Designing a nanobody against a Bacteroidota acylphosphatase

The surface in question lies on an acylphosphatase from Bacteroidota, where a helix runs alongside beta strands. Such a surface offers a binder both side chains to pack against and backbone groups to hydrogen-bond with. Our binder is a nanobody, whose three variable loops are CDR1, CDR2 and CDR3.

Target sequence: MIQSIQLVITGRVQGVFYRASMRDKAEALGASGFVQNREDGSVYAEIEGEAQVLGKLIDWCHAGPAGARVDGVKATHQPAKGYQGFAIRRS

Starting nanobody: EVQLQASGGGFVQPGGSLRLSCAASGYTSFFLLMGWFRQAPGKEREFVSAIRTGDSGKTYYADSVKGRFTISRDNSKNTVYLQMNSLRAEDTATYYCAPSGTVRRAIRIEDFEYWGQGTQVTVSS

This is the structural model for those sequences.
């Protein structure tokens, strides 16, 4: 079953290649959606895929790339939107 | 809608064991954590244990229960268990399970939602 999840990632997560790294991880796992920076300093994403795929991606999100310090991850379920591929969006 | 069922409580002698179960259904808003909390009469609800729902399965324990309680998940069911060994009178409480869509460096009760009915654990002294 395809699930769709909103993520808010807080901490020192901008300017550390978080979005590019997340896209690479999502593509390797076969997850769809997008990631973007927000003006409040957080990273926002919407991810879609099977639960196992999304679980692996979220586990990665807790660590992020080497330069990141992740202070929190908030996940919220949403109805599937049918994303194709995984994109970086500009805010 | 998220539906929670906590079960497995009962009466037990000190030193005994019980296994609690928490079955959740509905959305995956608790995808990040499932937690156990307890509340004795006249006290505030306190953290007991939590487990991440992702691949890591990382576990968390309150200091008061480390070495005695073990949290686990059933891969084939949407169910979390709390194995309670070496029970003491001070473990007497109503035990609640609740999911959280937020993981922080420290467990915060404010991050947990959809509190269901608890299950009573009574340890006779």
């Amino acid at each position: 079953m395809i699930q769709s999840i909103q993520l808010v990632i807080t901490g020192r997560v901008q300017g550390v290649f978080y979005r590019a790294s997340m896209r690479d991880k999502a593509e390797a796992l076969g997850a769809s959606g997008f990631v973007q920076n927000r003006e409040d300093g957080s990273v926002y994403a919407e991810i879609e895929g099977e639960a196992q795929v999304l679980g692996k991606l979220i586990d990665w999100c807790h660590a992020g790339p080497a330069g990141a310090r992740v202070d929190g991850v908030k996940a919220t379920h949403q109805p599937a939107k049918g994303y194709q591929g995984f994109a970086i969006r500009r805010s | 809608e998220v539906q929670l069922q906590a079960s497995g409580g009962g009466f037990v002698q000190p030193g005994g064991s019980l296994r609690l179960s928490c079955a959740a259904s509905g959305y995956t808003s608790f995808f990040l954590l499932m937690g156990w909390f307890r509340q004795a009469p006249g006290k505030e609800r306190e953290f007991v244990s939590a487990i991440r729902t992702g691949d890591s399965g990382k576990t968390y324990y309150a200091d008061s229960v480390k070495g005695r309680f073990t949290i686990s998940r059933d891969n084939s069911k949407n169910t979390v268990y709390l194995q309670m060994n070496s029970l003491r009178a001070e473990d007497t409480a109503t035990y609640y399970c609740a999911p959280s869509g937020t993981v922080r460096r420290a467990i915060r009760i404010e991050d947990f939602e959809y509190w269901g009915q608890g299950t009573q654990v009574t340890v006779s002294s």

Residues are numbered sequentially along each chain, without an antibody numbering scheme. Every structure and binding outcome here is computed, and none is measured. Each mutant alters the nanobody and is compared with the parent sequence, the best design up to that point. At the start, the nanobody has no reliably modelled position on the target.

Would D55S, in CDR2, tighten or loosen the grip on the target?

Prediction: Loosen it. The mutation replaces a negative charge with a small hydroxyl side chain. Neither version docks convincingly, so contacts cannot explain the difference. D55 stays.

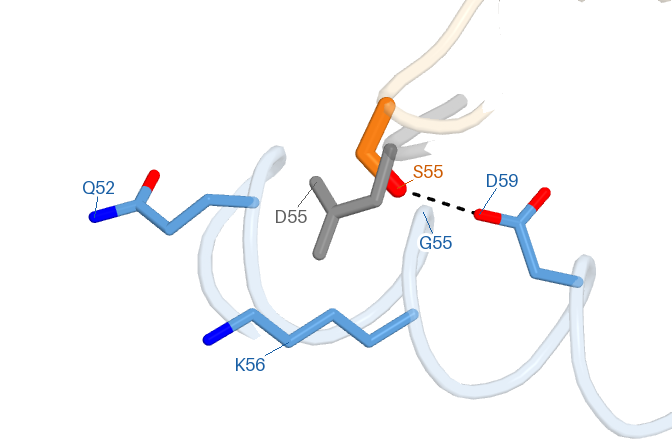
D55S near target Q52, G55, K56 and D59, with the old side chain gray, the new one orange and target residues blue. These views use one predicted model apiece and draw its polar contacts as dashes; the discussion ignores those that don't recur across predictions.

Does S29T, in CDR1, improve complementarity with the target?

Prediction: Yes, binding improves. Threonine adds a methyl group to serine, and the nanobody now settles into a credible pose. T29 only grazes target H77, which hardly accounts for the gain. This mutant becomes the parent sequence.

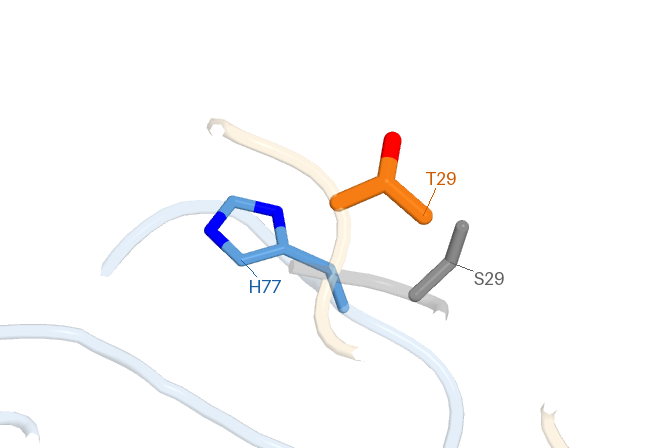
S29T with target H77.

Where does G101T, in CDR3, stand relative to the parent sequence?

Prediction: Ahead of it. Glycine and threonine make the same backbone-to-backbone hydrogen bond with target A75. Threonine is less flexible and suits an extended backbone, so it may steady this pairing, though the contacts show no change. T101 is carried forward.

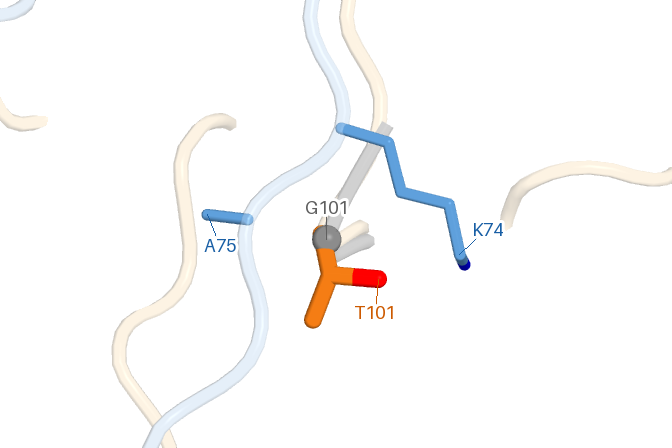
G101T with target K74 and A75.

Does R52Y, in CDR2, weaken or strengthen the association?

Prediction: Weakens it. The arginine rests against target H62, whereas the tyrosine hydrogen-bonds to target D59. In CDR1, F31 gains packing on target I5, I58 and H77, while L32 loses its hold on target I58, V73 and A75. That rearrangement may cost more than the new bond supplies. R52 stays.

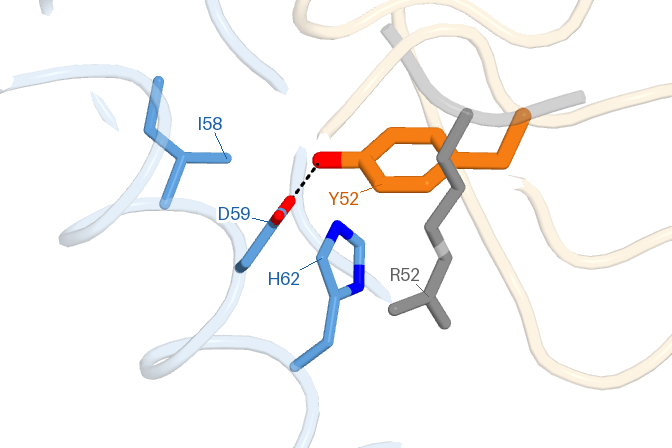
R52Y with target I58, D59 and H62.

Would R105P, in CDR3, tighten or loosen the grip?

Prediction: Loosen it greatly. The arginine forms a salt bridge with target D71 and packs against target R69, despite their like charges. With proline, no dependable pose remains. Proline both removes the charge and restricts the backbone, and either could be responsible. R105 stays.

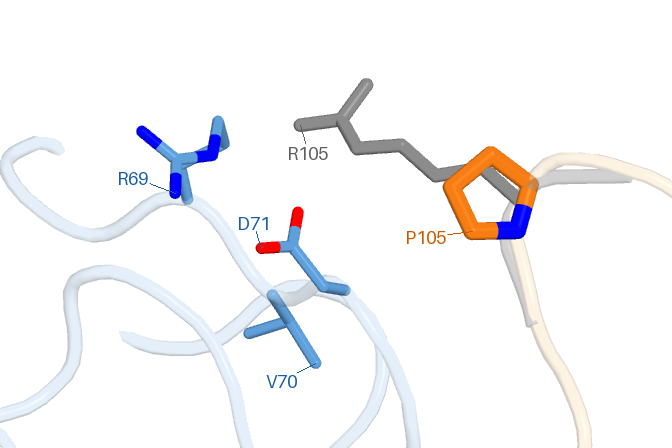
R105P with target R69, V70 and D71.

Does F30V, in CDR1, improve complementarity?

Prediction: Yes, binding improves. The phenylalanine merely brushes target I5, A75 and H77, but the smaller valine nestles against all of them and T76. A compact, branched side chain seems to fit these strands better than a ring. In CDR2, R52 gains a hydrogen bond to target H62, while D55 and S56 lose contacts with target K56 and D59, respectively. V30 joins the parent sequence.

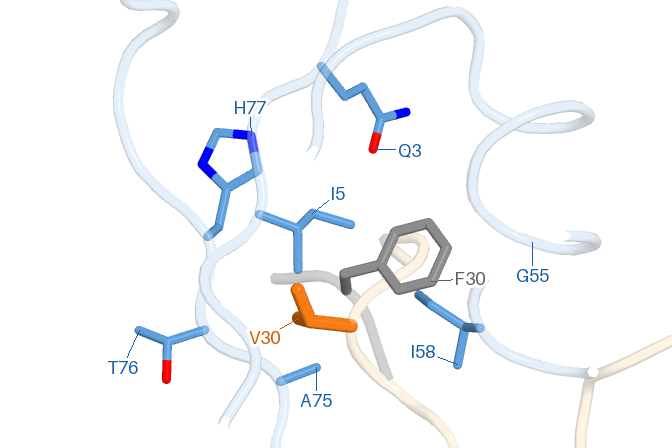
F30V with target residues including I5, A75, T76 and H77.

Where does a CDR3 mutant combining T101W, T102W, V103N and R105W stand?

Prediction: Far behind the parent sequence. In the parent, nanobody T101, V103 and R105 pair their backbones with target A75, V73 and D71, respectively, like a neighboring beta strand. T102 lightly touches target V73 and K74, V103 packs on target H62, and R105 has its salt bridge. The mutant cannot be placed reliably. Bulky tryptophans may crowd the pairing, but no single mutation can be blamed, and all are discarded.

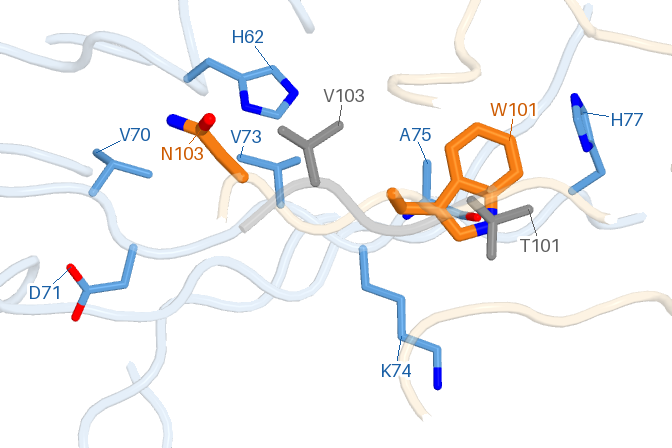
T101W and V103N with target residues including H62, V73, K74 and A75.

Do T28N, T29L and V30I in CDR1, together with R52Y in CDR2, weaken or strengthen the association?

Prediction: They strengthen it. N28 hydrogen-bonds to target H77, where threonine had no lasting contact. L29 gives up threonine's hydrogen bond to target Q3 but extends its packing from target I5 to L54, a natural match for a hydrophobic side chain. I30 keeps valine's partners. Y52 retains arginine's packing and hydrogen bond with target H62 and adds a bond to target D59. Nanobody L32 loses contact with target I58.

R52Y alone was unfavorable earlier, so either its effect depends on its surroundings or the other mutations outweigh it. All four are carried forward.

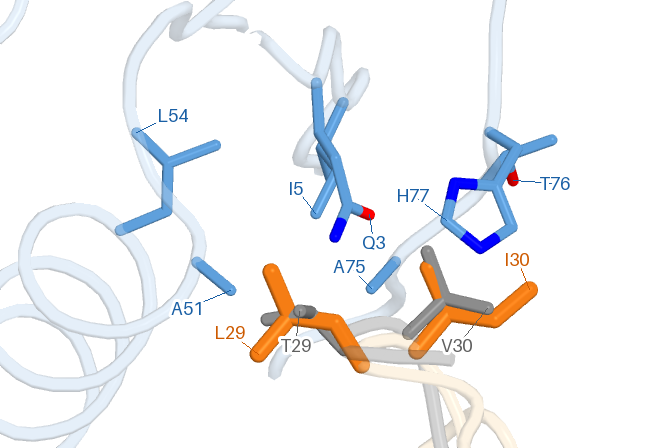
T29L and V30I with target residues including I5, L54, A75, T76 and H77.

Would L29T, restoring threonine in CDR1, tighten or loosen the grip?

Prediction: Loosen it greatly. Leucine packs on target I5 and L54, while threonine now holds no steady contact. The nanobody shifts: I30 leaves target A75 and T76, N28 trades its hydrogen bond to target H77 for packing, and F31 moves onto target I5 and G55. In this background, leucine appears to anchor the loop. It stays.

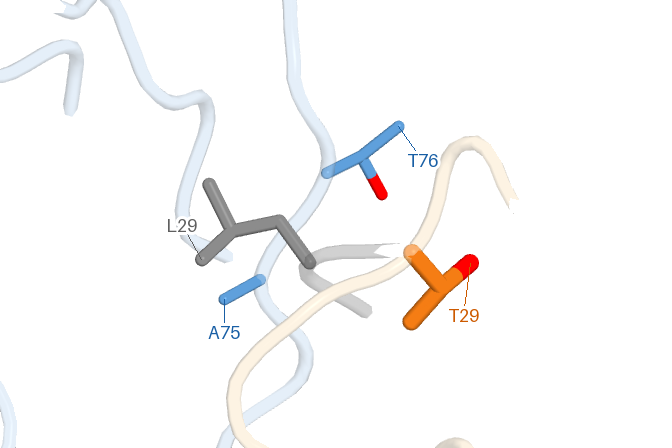
L29T with target A75 and T76, the old binder laid onto the new pose.

Does combining L29M, I30Y, Y52L and R105L, across all three loops, improve complementarity?

Prediction: No, binding worsens sharply. No trustworthy pose emerges. The mutations reshape the CDR1 side chains that pack around target I5, remove the hydroxyl that bonds to target D59 and H62, and remove the charge that pairs with target D71. Their effects cannot be separated, and the parent sequence stands.

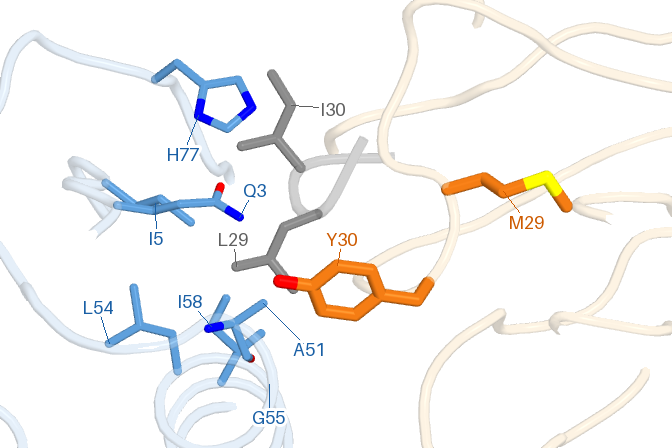
I30Y and L29M near target residues including I5, L54 and H77, the mutant laid onto the parent's pose.

Where does I30L, in CDR1, stand relative to the parent sequence?

Prediction: Far behind it. Isoleucine packs on target I5, A75, T76 and H77, but leucine only skims H77. Nanobody N28 loses its bond to target H77, and L32 leaves target V73 and A75. Leucine is isoleucine's isomer, so shape is the likely cause: valine and isoleucine branch at the beta carbon, next to the backbone, while leucine and phenylalanine do not. I30 stays.

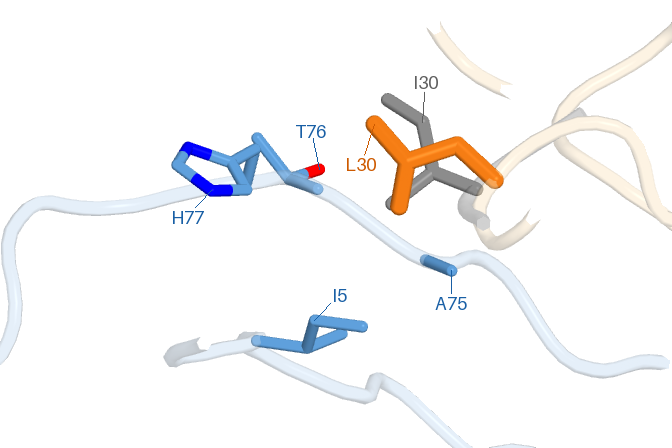
I30L with target I5, A75, T76 and H77.

Does N28T, in CDR1, weaken or strengthen the association?

Prediction: It does neither, or nearly so. Threonine gives up asparagine's hydrogen bond to target H77 and finds no stable replacement. That bond apparently contributes little, perhaps because water can satisfy the same groups. The parent sequence keeps N28.

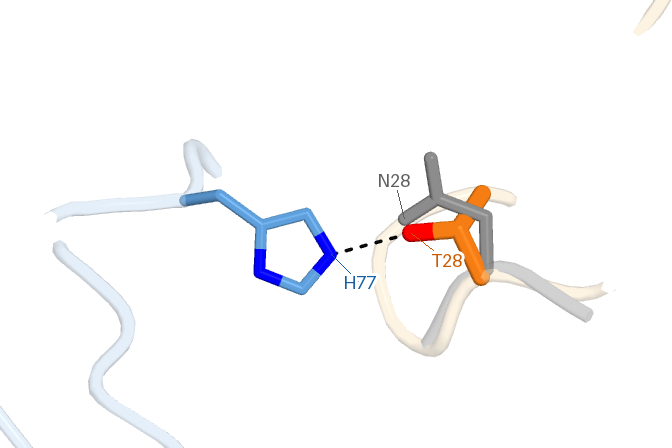
N28T with target H77.

Would L29I, in CDR1, tighten or loosen the grip?

Prediction: Loosen it greatly. Isoleucine fails to keep leucine's packing on target I5 and L54, and the pose moves. I30 loses target I5, A75 and T76 and bonds through its backbone to target H77, while N28 settles on that histidine and F31 on target I5. The beta branching that suits position 30 seems a poor substitute for leucine's reach next door. L29 stays.

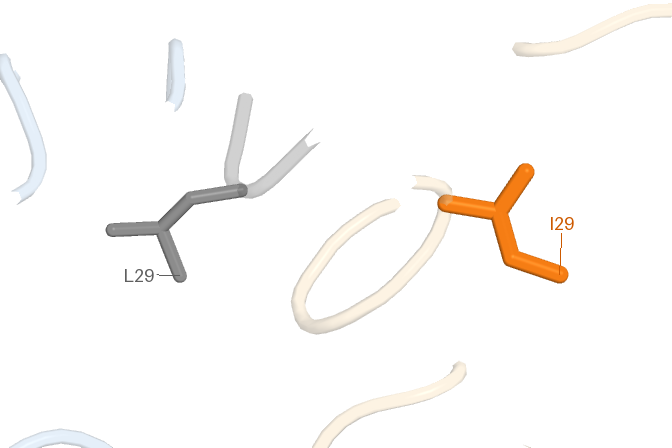
L29I, with the old binder laid onto the new pose and no target residue near enough to draw.

Do Y52R and T53R in CDR2, with T101N and T102P in CDR3, improve complementarity?

Prediction: No, binding worsens sharply. In the parent, Y52 bonds to target D59 and H62, T53 has no steady partner, T101 bonds to target K74 and A75, and T102 packs on target K74. The mutant has no convincing pose. Proline could distort the paired CDR3 backbone, but that is only one candidate. None of the mutations is kept.

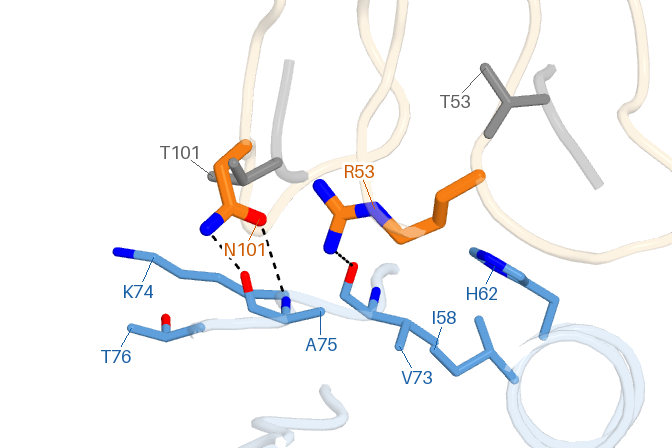
T101N and T53R with target residues including I58, H62, K74 and A75.

Where does a mutant with L29V, I30Q, Y52K and V103S, spanning all three loops, stand?

Prediction: Far behind the parent sequence. The nanobody shifts, leaving V29 and K52 without steady contacts. Q30 bonds to the backbone of target A51 instead of packing on the strands. S103 keeps the backbone bond to target V73 but loses valine's packing on target H62. Nanobody Y27 and F31 gain contacts as N28 and L32 lose theirs. The combined loss of hydrophobic packing is a plausible cause, and the mutant is dropped.

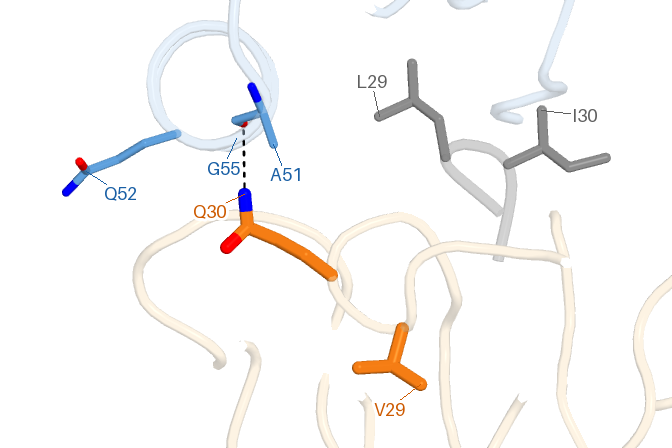
I30Q and L29V with target A51, Q52 and G55, the old binder laid onto the new pose.

Does L32I, in CDR1, weaken or strengthen the association?

Prediction: Weakens it substantially. Leucine packs on target V73 and A75, whereas isoleucine makes no lasting contact. The pose changes: L29 leaves target I5 and L54, I30 leaves target I5, and F31 moves onto it. Nanobody N28 and I30 make new contacts with target H77. These CDR1 residues seem to fit as a unit, so one altered branch can unseat the others. L32 stays.

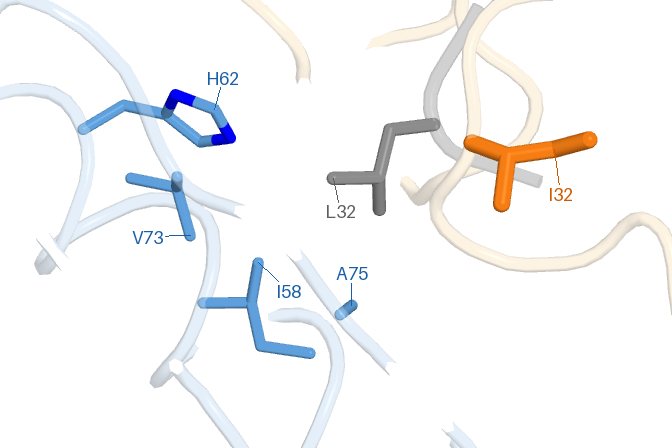
L32I with target I58, H62, V73 and A75.

Would L29E, in CDR1, tighten or loosen the grip?

Prediction: Loosen it greatly. Glutamate makes no steady contact, probably because its charge is a poor match for leucine's hydrophobic partners, target I5 and L54. Also lost are the N28 bond to target H77, the I30 packing on target T76 and the T101 bond to target K74. L29 stays.

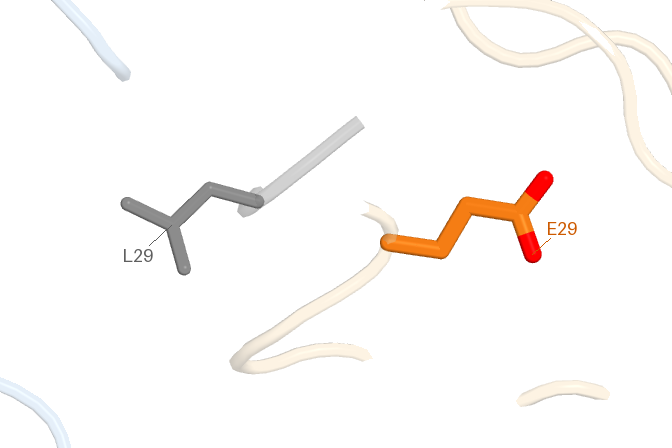
L29E, with the old binder laid onto the new pose and no target residue near enough to draw.

The best design is therefore the mutant that combined T28N, T29L, V30I and R52Y. It differs from the start by T28N, S29L, F30I, R52Y and G101T, has a confidently modelled interface, and is predicted to bind far better.

Final nanobody: EVQLQASGGGFVQPGGSLRLSCAASGYNLIFLLMGWFRQAPGKEREFVSAIYTGDSGKTYYADSVKGRFTISRDNSKNTVYLQMNSLRAEDTATYYCAPSTTVRRAIRIEDFEYWGQGTQVTVSS

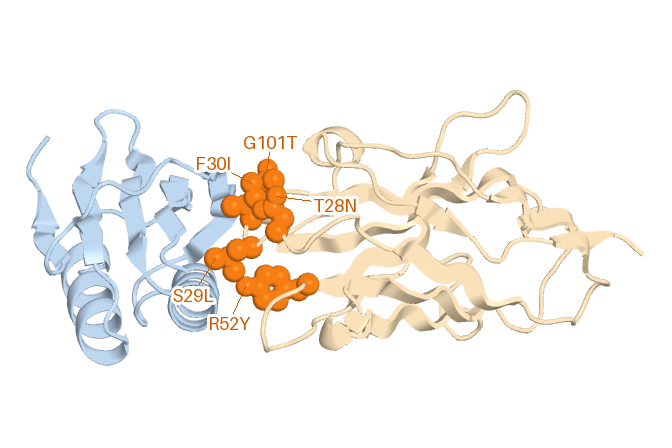
The final complex, with the target pale blue, the nanobody pale orange and side chains that differ from the start as orange spheres.

What does this target want from a binder? The predictions favor precisely shaped hydrophobic side chains in CDR1: leucine at 29 against target I5 and L54, isoleucine or valine at 30 against target I5, A75, T76 and H77, and leucine at 32 against target V73 and A75. Position 28 accepts asparagine or threonine.

In CDR3, they favor a backbone that pairs with the target strand at V73 and A75, with threonine at 101 and arginine at 105 facing target D71. Nanobody V103 and Y52 both pack on target H62, and Y52 also bonds to it and to target D59, though neither residue is shown to help by itself.

The predictions argue against exchanging leucine and isoleucine at 29, 30 or 32, replacing L29 with threonine or glutamate, and putting proline at 105. Aromatic rings at 30 and tryptophans in CDR3 also look unfavorable, although the tryptophans were tried only in combination.